# Reading an antibody interface on a molybdopterin synthase sulfur carrier

The most distinctive residue of this site is a loop glutamate that sits between a second glutamate and a hydrophobic patch of strand, so a binder meets charge and nonpolar surface side by side. It belongs to the molybdopterin synthase sulfur carrier subunit from Bacillales, the target of this ranked series of antibody Fv variants. All structures and binding effects here are computed rather than measured, and they may be mistaken.

Target sequence: MISILFFAQLQESMGQAQMEVPLAGKTVAEVKAWLEKEYPLLSLGQVMTAVNEEFARDQTIVNEGDQVAFIPPISGG

Starting Fv: VH: QVQLVQSGAEVKKPGASVKVSCKASGYKIPISNQHWVRQAPGQGLEWMGRIFIPKGDAKYAPRLQDRVTMTRDTSTSTVYMELSSLRSEDTAVYYCARFEYWPDSSTVVWGQGTTVTVSS VL: DVVMTQSPLSLPVTLGQPASISCKSSQSLVDSNGDILLNWFQQRPGQSPRRLIYKASIRDSGVPDRFSGSGSGTDFTLKISRVEAEDVGVYYCMQELGGRLTFGQGTRLEIK

Binder residues are labelled heavy or light and numbered sequentially along each chain, not by an antibody scheme. Each step compares one swap with the parent sequence, meaning the best design so far.

## The target's charged loop and its flanks

Step 1 is heavy Asn33→Ala. Think of it as a predicted downgrade to binding. In CDR-H1, the asparagine hydrogen-bonds to the backbone of target Glu53, the glutamate introduced above. Alanine's side chain cannot do that, which may explain the loss, but the variant has no reliable modelled placement to check this against.

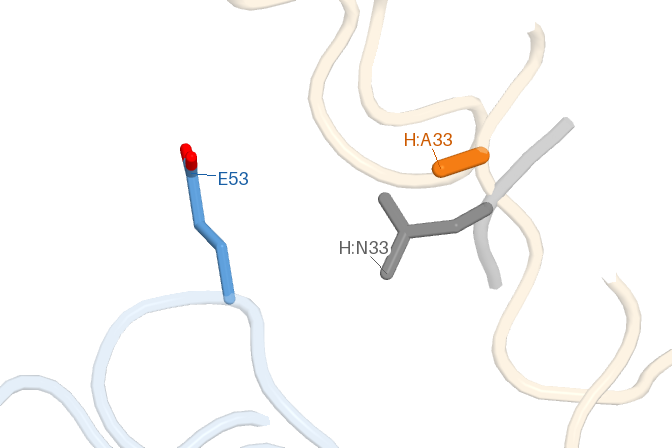
Heavy Asn33→Ala beside target Glu53, with the old side chain gray, the new one orange and the target's residues blue. In every panel, a dashed line is a polar contact in that particular model; the description keeps to bonds found in a majority of the models.

In step 2, benchmarked against the parent sequence, light Asp35→Arg ranks far lower for predicted binding. The CDR-L1 aspartate forms a salt bridge with target Arg57. Reversing its charge presumably turns attraction into repulsion, although the variant cannot be positioned with confidence.

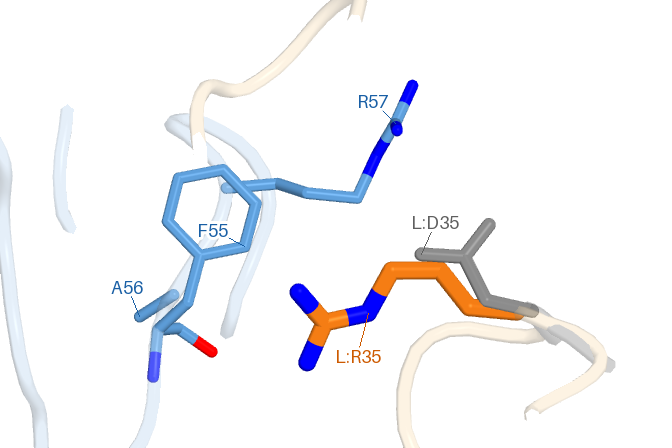
Light Asp35→Arg, laid onto the earlier design's pose, near target Phe55, Ala56 and Arg57.

Step 3 sets heavy Trp102→Met against the parent sequence, and its modelled binding is judged about equivalent. The CDR-H3 tryptophan lies against target Gln46, Val47 and Pro73, while methionine finds no lasting contact. For all its size, the ring seems to add little here.

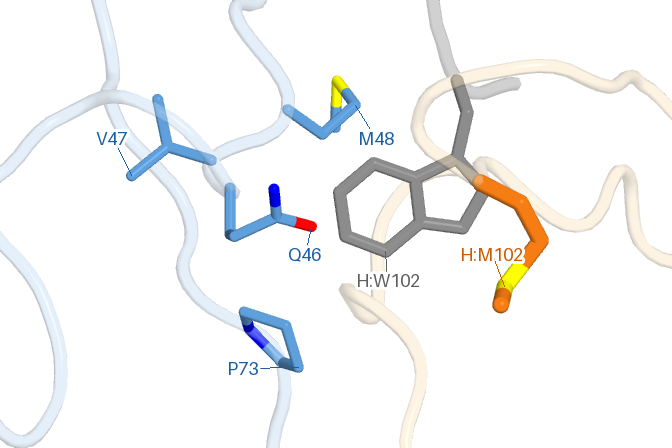
Heavy Trp102→Met with target Gln46, Val47, Met48 and Pro73.

After light Asp35→Tyr in step 4, the binder is expected to bind far more loosely. Tyrosine cannot form the salt bridge to target Arg57, and the complex is again uncertain. Since a neutral replacement also fares badly, repulsion is unlikely to be the whole story: the position appears to want a small, negative side chain.

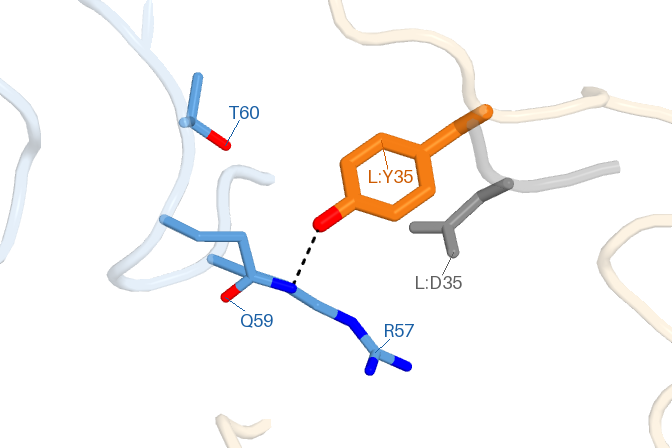
Light Asp35→Tyr with target Arg57, Gln59 and Thr60.

As a result of light Ser32→Ile in step 5, predicted affinity is gained, and the swap joins the parent sequence. Serine has no consistent partner, whereas isoleucine rests against target Thr60, whose methyl group suits a nonpolar neighbour. The light Asn33 backbone also gains a hydrogen bond to target Arg57, and heavy Asp57 stops pressing on target Glu53. The benefit may combine new packing with a better-seated loop.

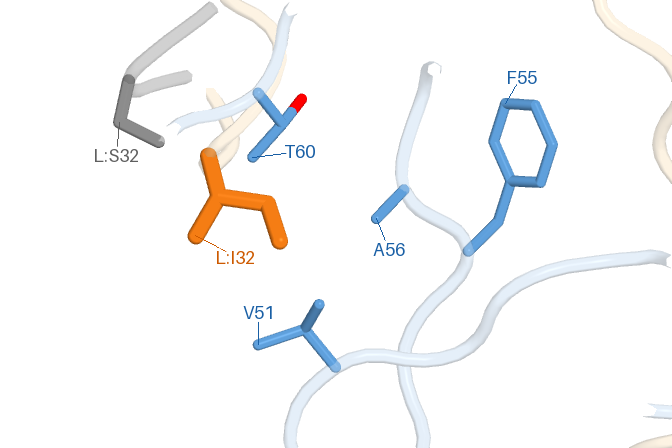
Light Ser32→Ile with target Val51, Phe55, Ala56 and Thr60.

## CDR-H1 and CDR-H2 around the strands

Step 6 is heavy Pro54→Val, best thought of as a downgrade to computed binding. Both side chains touch target Phe7 and Ile71. Elsewhere, heavy Phe52 loses target Ala50 while heavy Trp102 gains target Met48. With the local partners unchanged, proline's advantage may lie in restraining the CDR-H2 backbone.

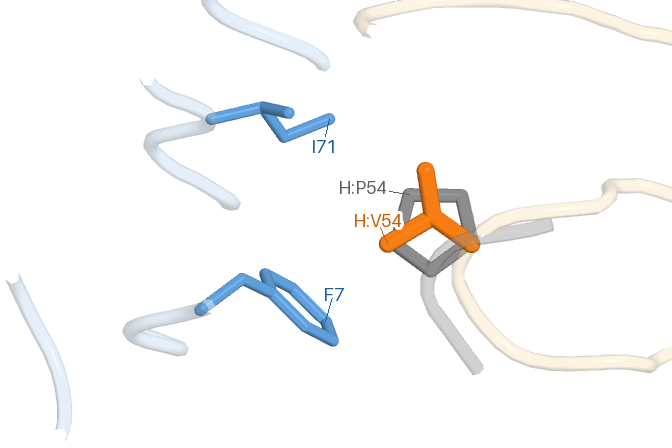
Heavy Pro54→Val with target Phe7 and Ile71.

In step 7, heavy Ile29→Tyr ranks below the parent sequence for predicted binding. Either residue only grazes target Pro73 and Ile74, so the contacts do not explain the drop. One possibility is that CDR-H1 has trouble accommodating a bulky ring.

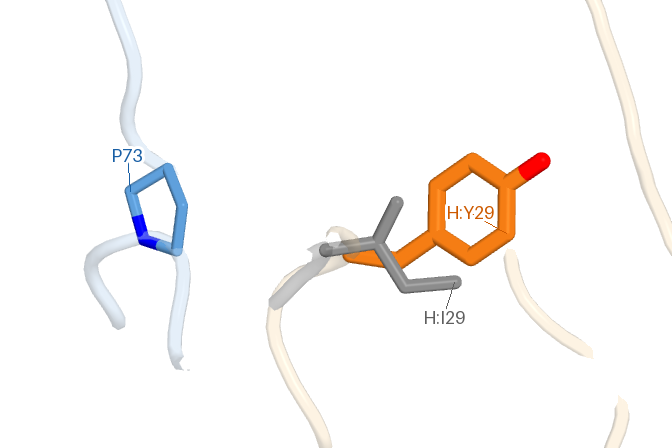
Heavy Ile29→Tyr near target Pro73.

Step 8 compares heavy Asp57→Thr with the parent sequence. Its modelled binding is judged better, and the swap is carried forward. Aspartate puts a negative charge near target Glu53, while neutral threonine offers that glutamate a hydrogen bond. Heavy Lys55 also gains a salt bridge to it. The likely explanation is that one repulsion gives way to two favorable interactions.

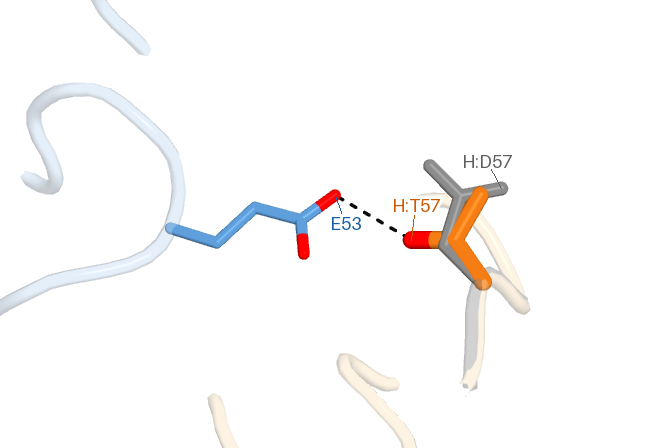
Heavy Asp57→Thr beside target Glu53.

## The CDR3 loops and the target's tail

After heavy Tyr101→Gly in step 9, the binder is expected to bind much as before. Tyrosine sits against target Phe55, which glycine hardly reaches. Heavy Trp102 now covers that ring and hydrogen-bonds to the backbone of target Val47, while heavy Pro30 gains target Ile71 and heavy Lys28 loses target Ile74. Neighbours appear to compensate, and the parent sequence keeps its tyrosine.

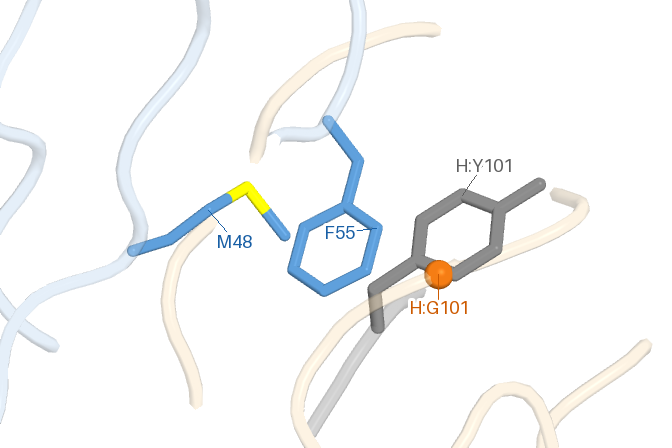
Heavy Tyr101→Gly with target Met48 and Phe55.

With light Gly98→Lys in step 10, predicted affinity is neither clearly gained nor lost. Glycine skims target Glu54, and lysine lies against it without forming a salt bridge. Heavy Tyr27 picks up packing and a backbone hydrogen bond with target Gly76, while heavy Lys28 loses target Ile74. Bringing opposite charges together does not guarantee a gain, and the swap is not kept.

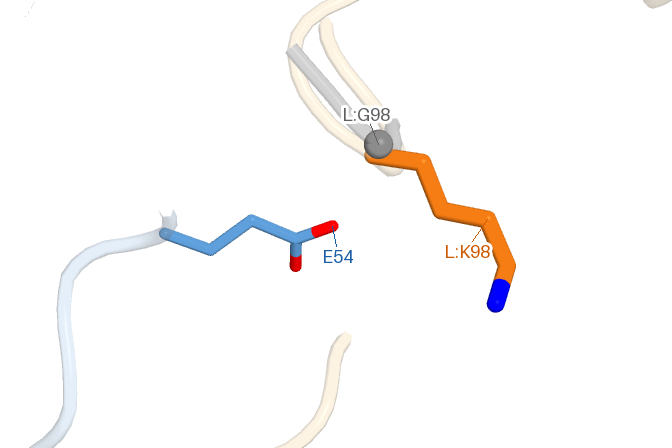
Light Gly98→Lys beside target Glu54.

Think of step 11, heavy Tyr27→Asp, as neutral for predicted binding. In the parent sequence, tyrosine has no stable contact, and aspartate only brushes the target's tail at Ile74, Ser75 and Gly76. There seems to be little at stake, and tyrosine stays.

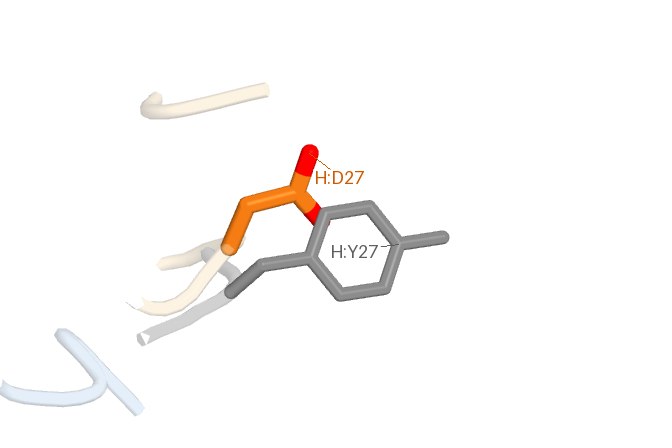
Heavy Tyr27→Asp, with no target residue close enough to be drawn.

## The patch around target Met48 and Ala50

In step 12, benchmarked against the parent sequence, heavy Phe52→Glu ranks far lower for computed binding. The phenylalanine nestles against target Ala50, Glu53 and Ile71, and the variant yields no trustworthy placement. Glutamate probably pays twice, by taking a ring off a nonpolar patch and by bringing negative charge toward target Glu53.

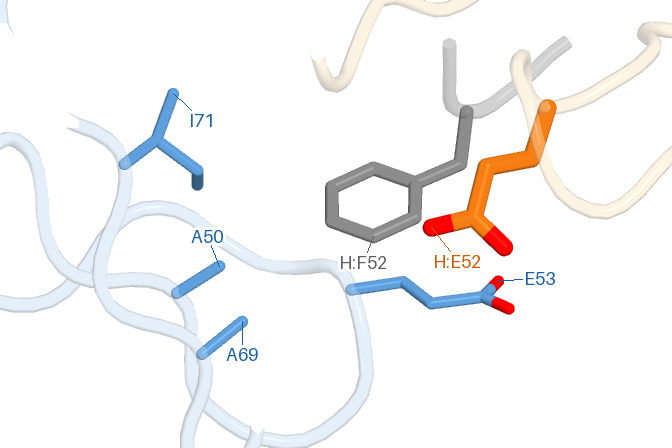
Heavy Phe52→Glu with target Ala50, Glu53, Ala69 and Ile71.

Step 13 weighs heavy Ile29→Ser against the parent sequence. Its predicted binding is judged better, so the swap is kept. In the current parent, isoleucine makes a backbone-to-backbone hydrogen bond with target Ile74; serine merely grazes target Met48. The larger change is nearby, where heavy Ile31 settles onto target Met48, Thr49 and Ala50.

In exchange, heavy Lys28 leaves target Ile74, heavy Ser32 leaves target Met48, and heavy Asn33 loses its bond to the target Glu53 backbone. A small residue may let CDR-H1 reseat on the strand, which would also fit the poorer result with tyrosine. The hydrogen bond from step 1 is apparently dispensable in this arrangement.

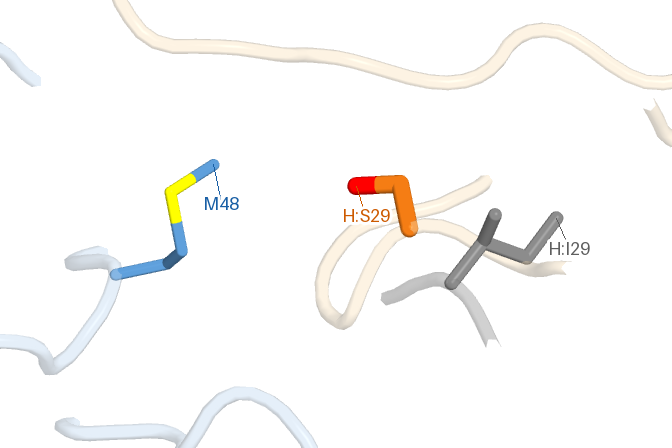
Heavy Ile29→Ser near target Met48, with the old binder laid onto the new pose.

## CDR-L1 beside the acidic pair

After light Val30→Ile in step 14, the binder is expected to bind as before. Neither side chain holds a contact with the target, so one extra carbon plausibly changes little. Valine stays.

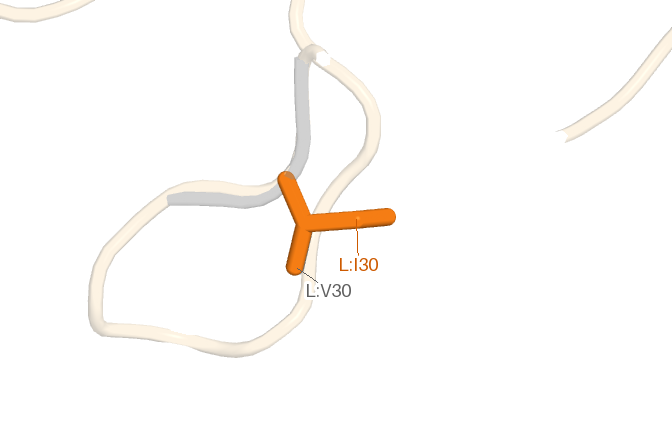
Light Val30→Ile, with no target residue near enough to show.

As a result of light Asp31→Thr in step 15, a great deal of predicted affinity is lost. Aspartate sits near the like charge of target Glu54, so this resembles step 8, but here threonine finds no steady partner. Light Ile32 also loses target Val51 and Thr60, and heavy Lys55 loses its salt bridge to target Glu53. The aspartate may shape CDR-L1 in a way that outweighs the repulsion.

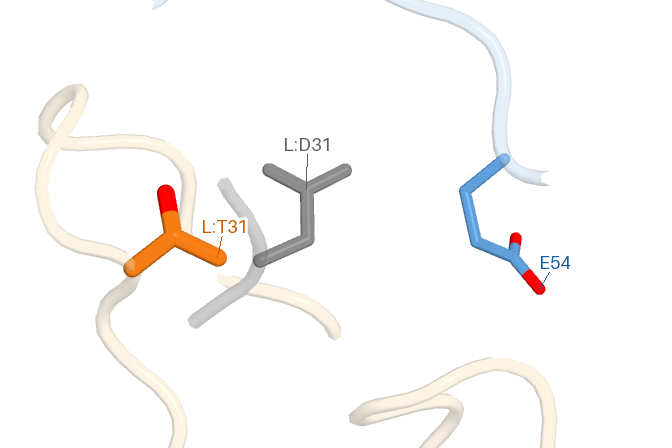
Light Asp31→Thr near target Glu54.

## The heavy chain along the hydrophobic face

Step 16, heavy Pro30→Leu, counts as a downgrade to modelled binding. Proline fits against target Met48, Ile71, Pro72 and Pro73; leucine keeps only Ile71 of these and adds target Ile74. Heavy Tyr27, Lys55 and Pro103 gain packing with target Gly76, Glu53 and Phe55 respectively, and light Asp31 is no longer close to target Glu54. These changes apparently cannot replace the fit of the compact, rigid ring.

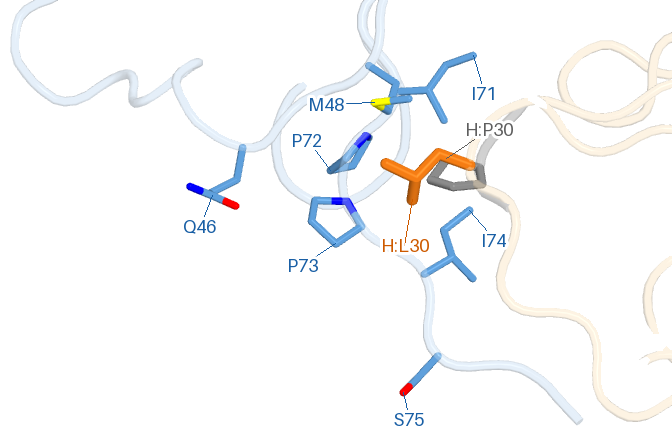
Heavy Pro30→Leu with target residues including Met48, Ile71, Pro72, Pro73 and Ile74.

In step 17, heavy Lys55→Leu ranks about level with the parent sequence for predicted binding. Lysine leans on target Leu5 and Phe7, forms a salt bridge with target Glu53 and hydrogen-bonds to target Gln67. Leucine drops both polar bonds but touches the first three residues, and heavy Pro54 gains target Phe7. Nonpolar packing seems to offset the loss, and lysine is retained.

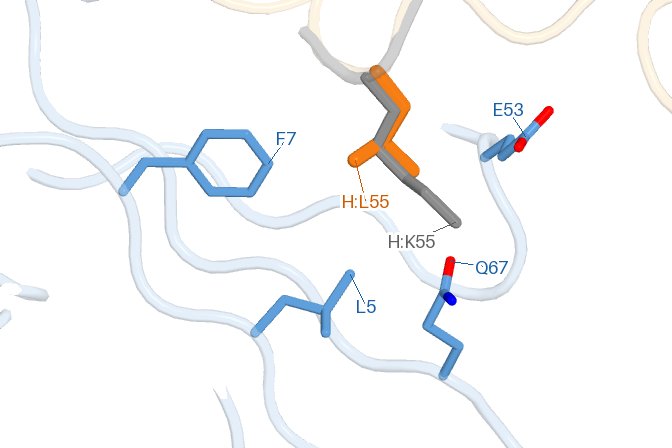
Heavy Lys55→Leu with target Leu5, Phe7, Glu53 and Gln67.

Step 18 tests heavy Pro103→Trp against the parent sequence, and its computed binding is judged roughly equivalent. Proline contacts target Met48, and tryptophan extends that footprint to target Gln46 and Val47. As in step 3, covering this edge seems to earn little, so the swap is left out.

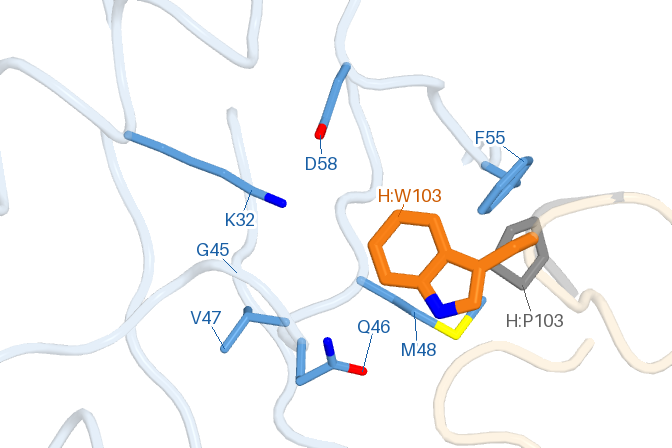
Heavy Pro103→Trp with target residues including Gln46, Val47, Met48 and Phe55.

## The whole interface

The best design overall carries light Ser32→Ile / heavy Asp57→Thr / heavy Ile29→Ser. It ranks far above the start for predicted binding, and its interface is modelled with confidence.

Final Fv: VH: QVQLVQSGAEVKKPGASVKVSCKASGYKSPISNQHWVRQAPGQGLEWMGRIFIPKGTAKYAPRLQDRVTMTRDTSTSTVYMELSSLRSEDTAVYYCARFEYWPDSSTVVWGQGTTVTVSS VL: DVVMTQSPLSLPVTLGQPASISCKSSQSLVDINGDILLNWFQQRPGQSPRRLIYKASIRDSGVPDRFSGSGSGTDFTLKISRVEAEDVGVYYCMQELGGRLTFGQGTRLEIK

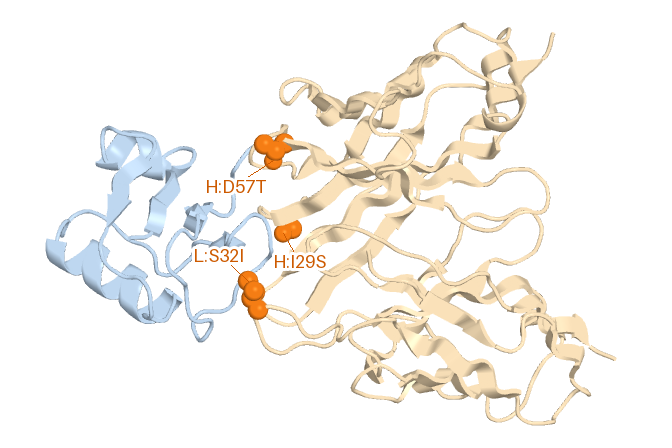
The whole final complex, with the target pale blue, the binder pale orange and the side chains that differ from the start as orange spheres.

On the charged loop, the predictions favor aspartate at light 35 opposite target Arg57, with a nonpolar side chain at light 32 against target Val51 and Thr60. Light Asn33 adds hydrogen bonds there, though it is never varied. Around target Glu53 they favor threonine over aspartate at heavy 57, alongside a salt bridge from the untested heavy Arg50. Heavy 55 accepts lysine or leucine, both of which reach target Leu5 and Phe7.

On the hydrophobic face, they favor phenylalanine at heavy 52, prolines at heavy 30 and 54, and a small residue at heavy 29, with heavy Ile31 lying along the target strand. The single swaps in the CDR3 loops make little predicted difference.

The predictions argue against acids at heavy 52 or 57, a bulky ring at heavy 29, alanine at heavy 33 in the starting arrangement, and arginine or tyrosine at light 35. They also favor keeping light Asp31 despite its acidic neighbour on the target, so check what a residue may be holding in place before removing an apparent charge clash.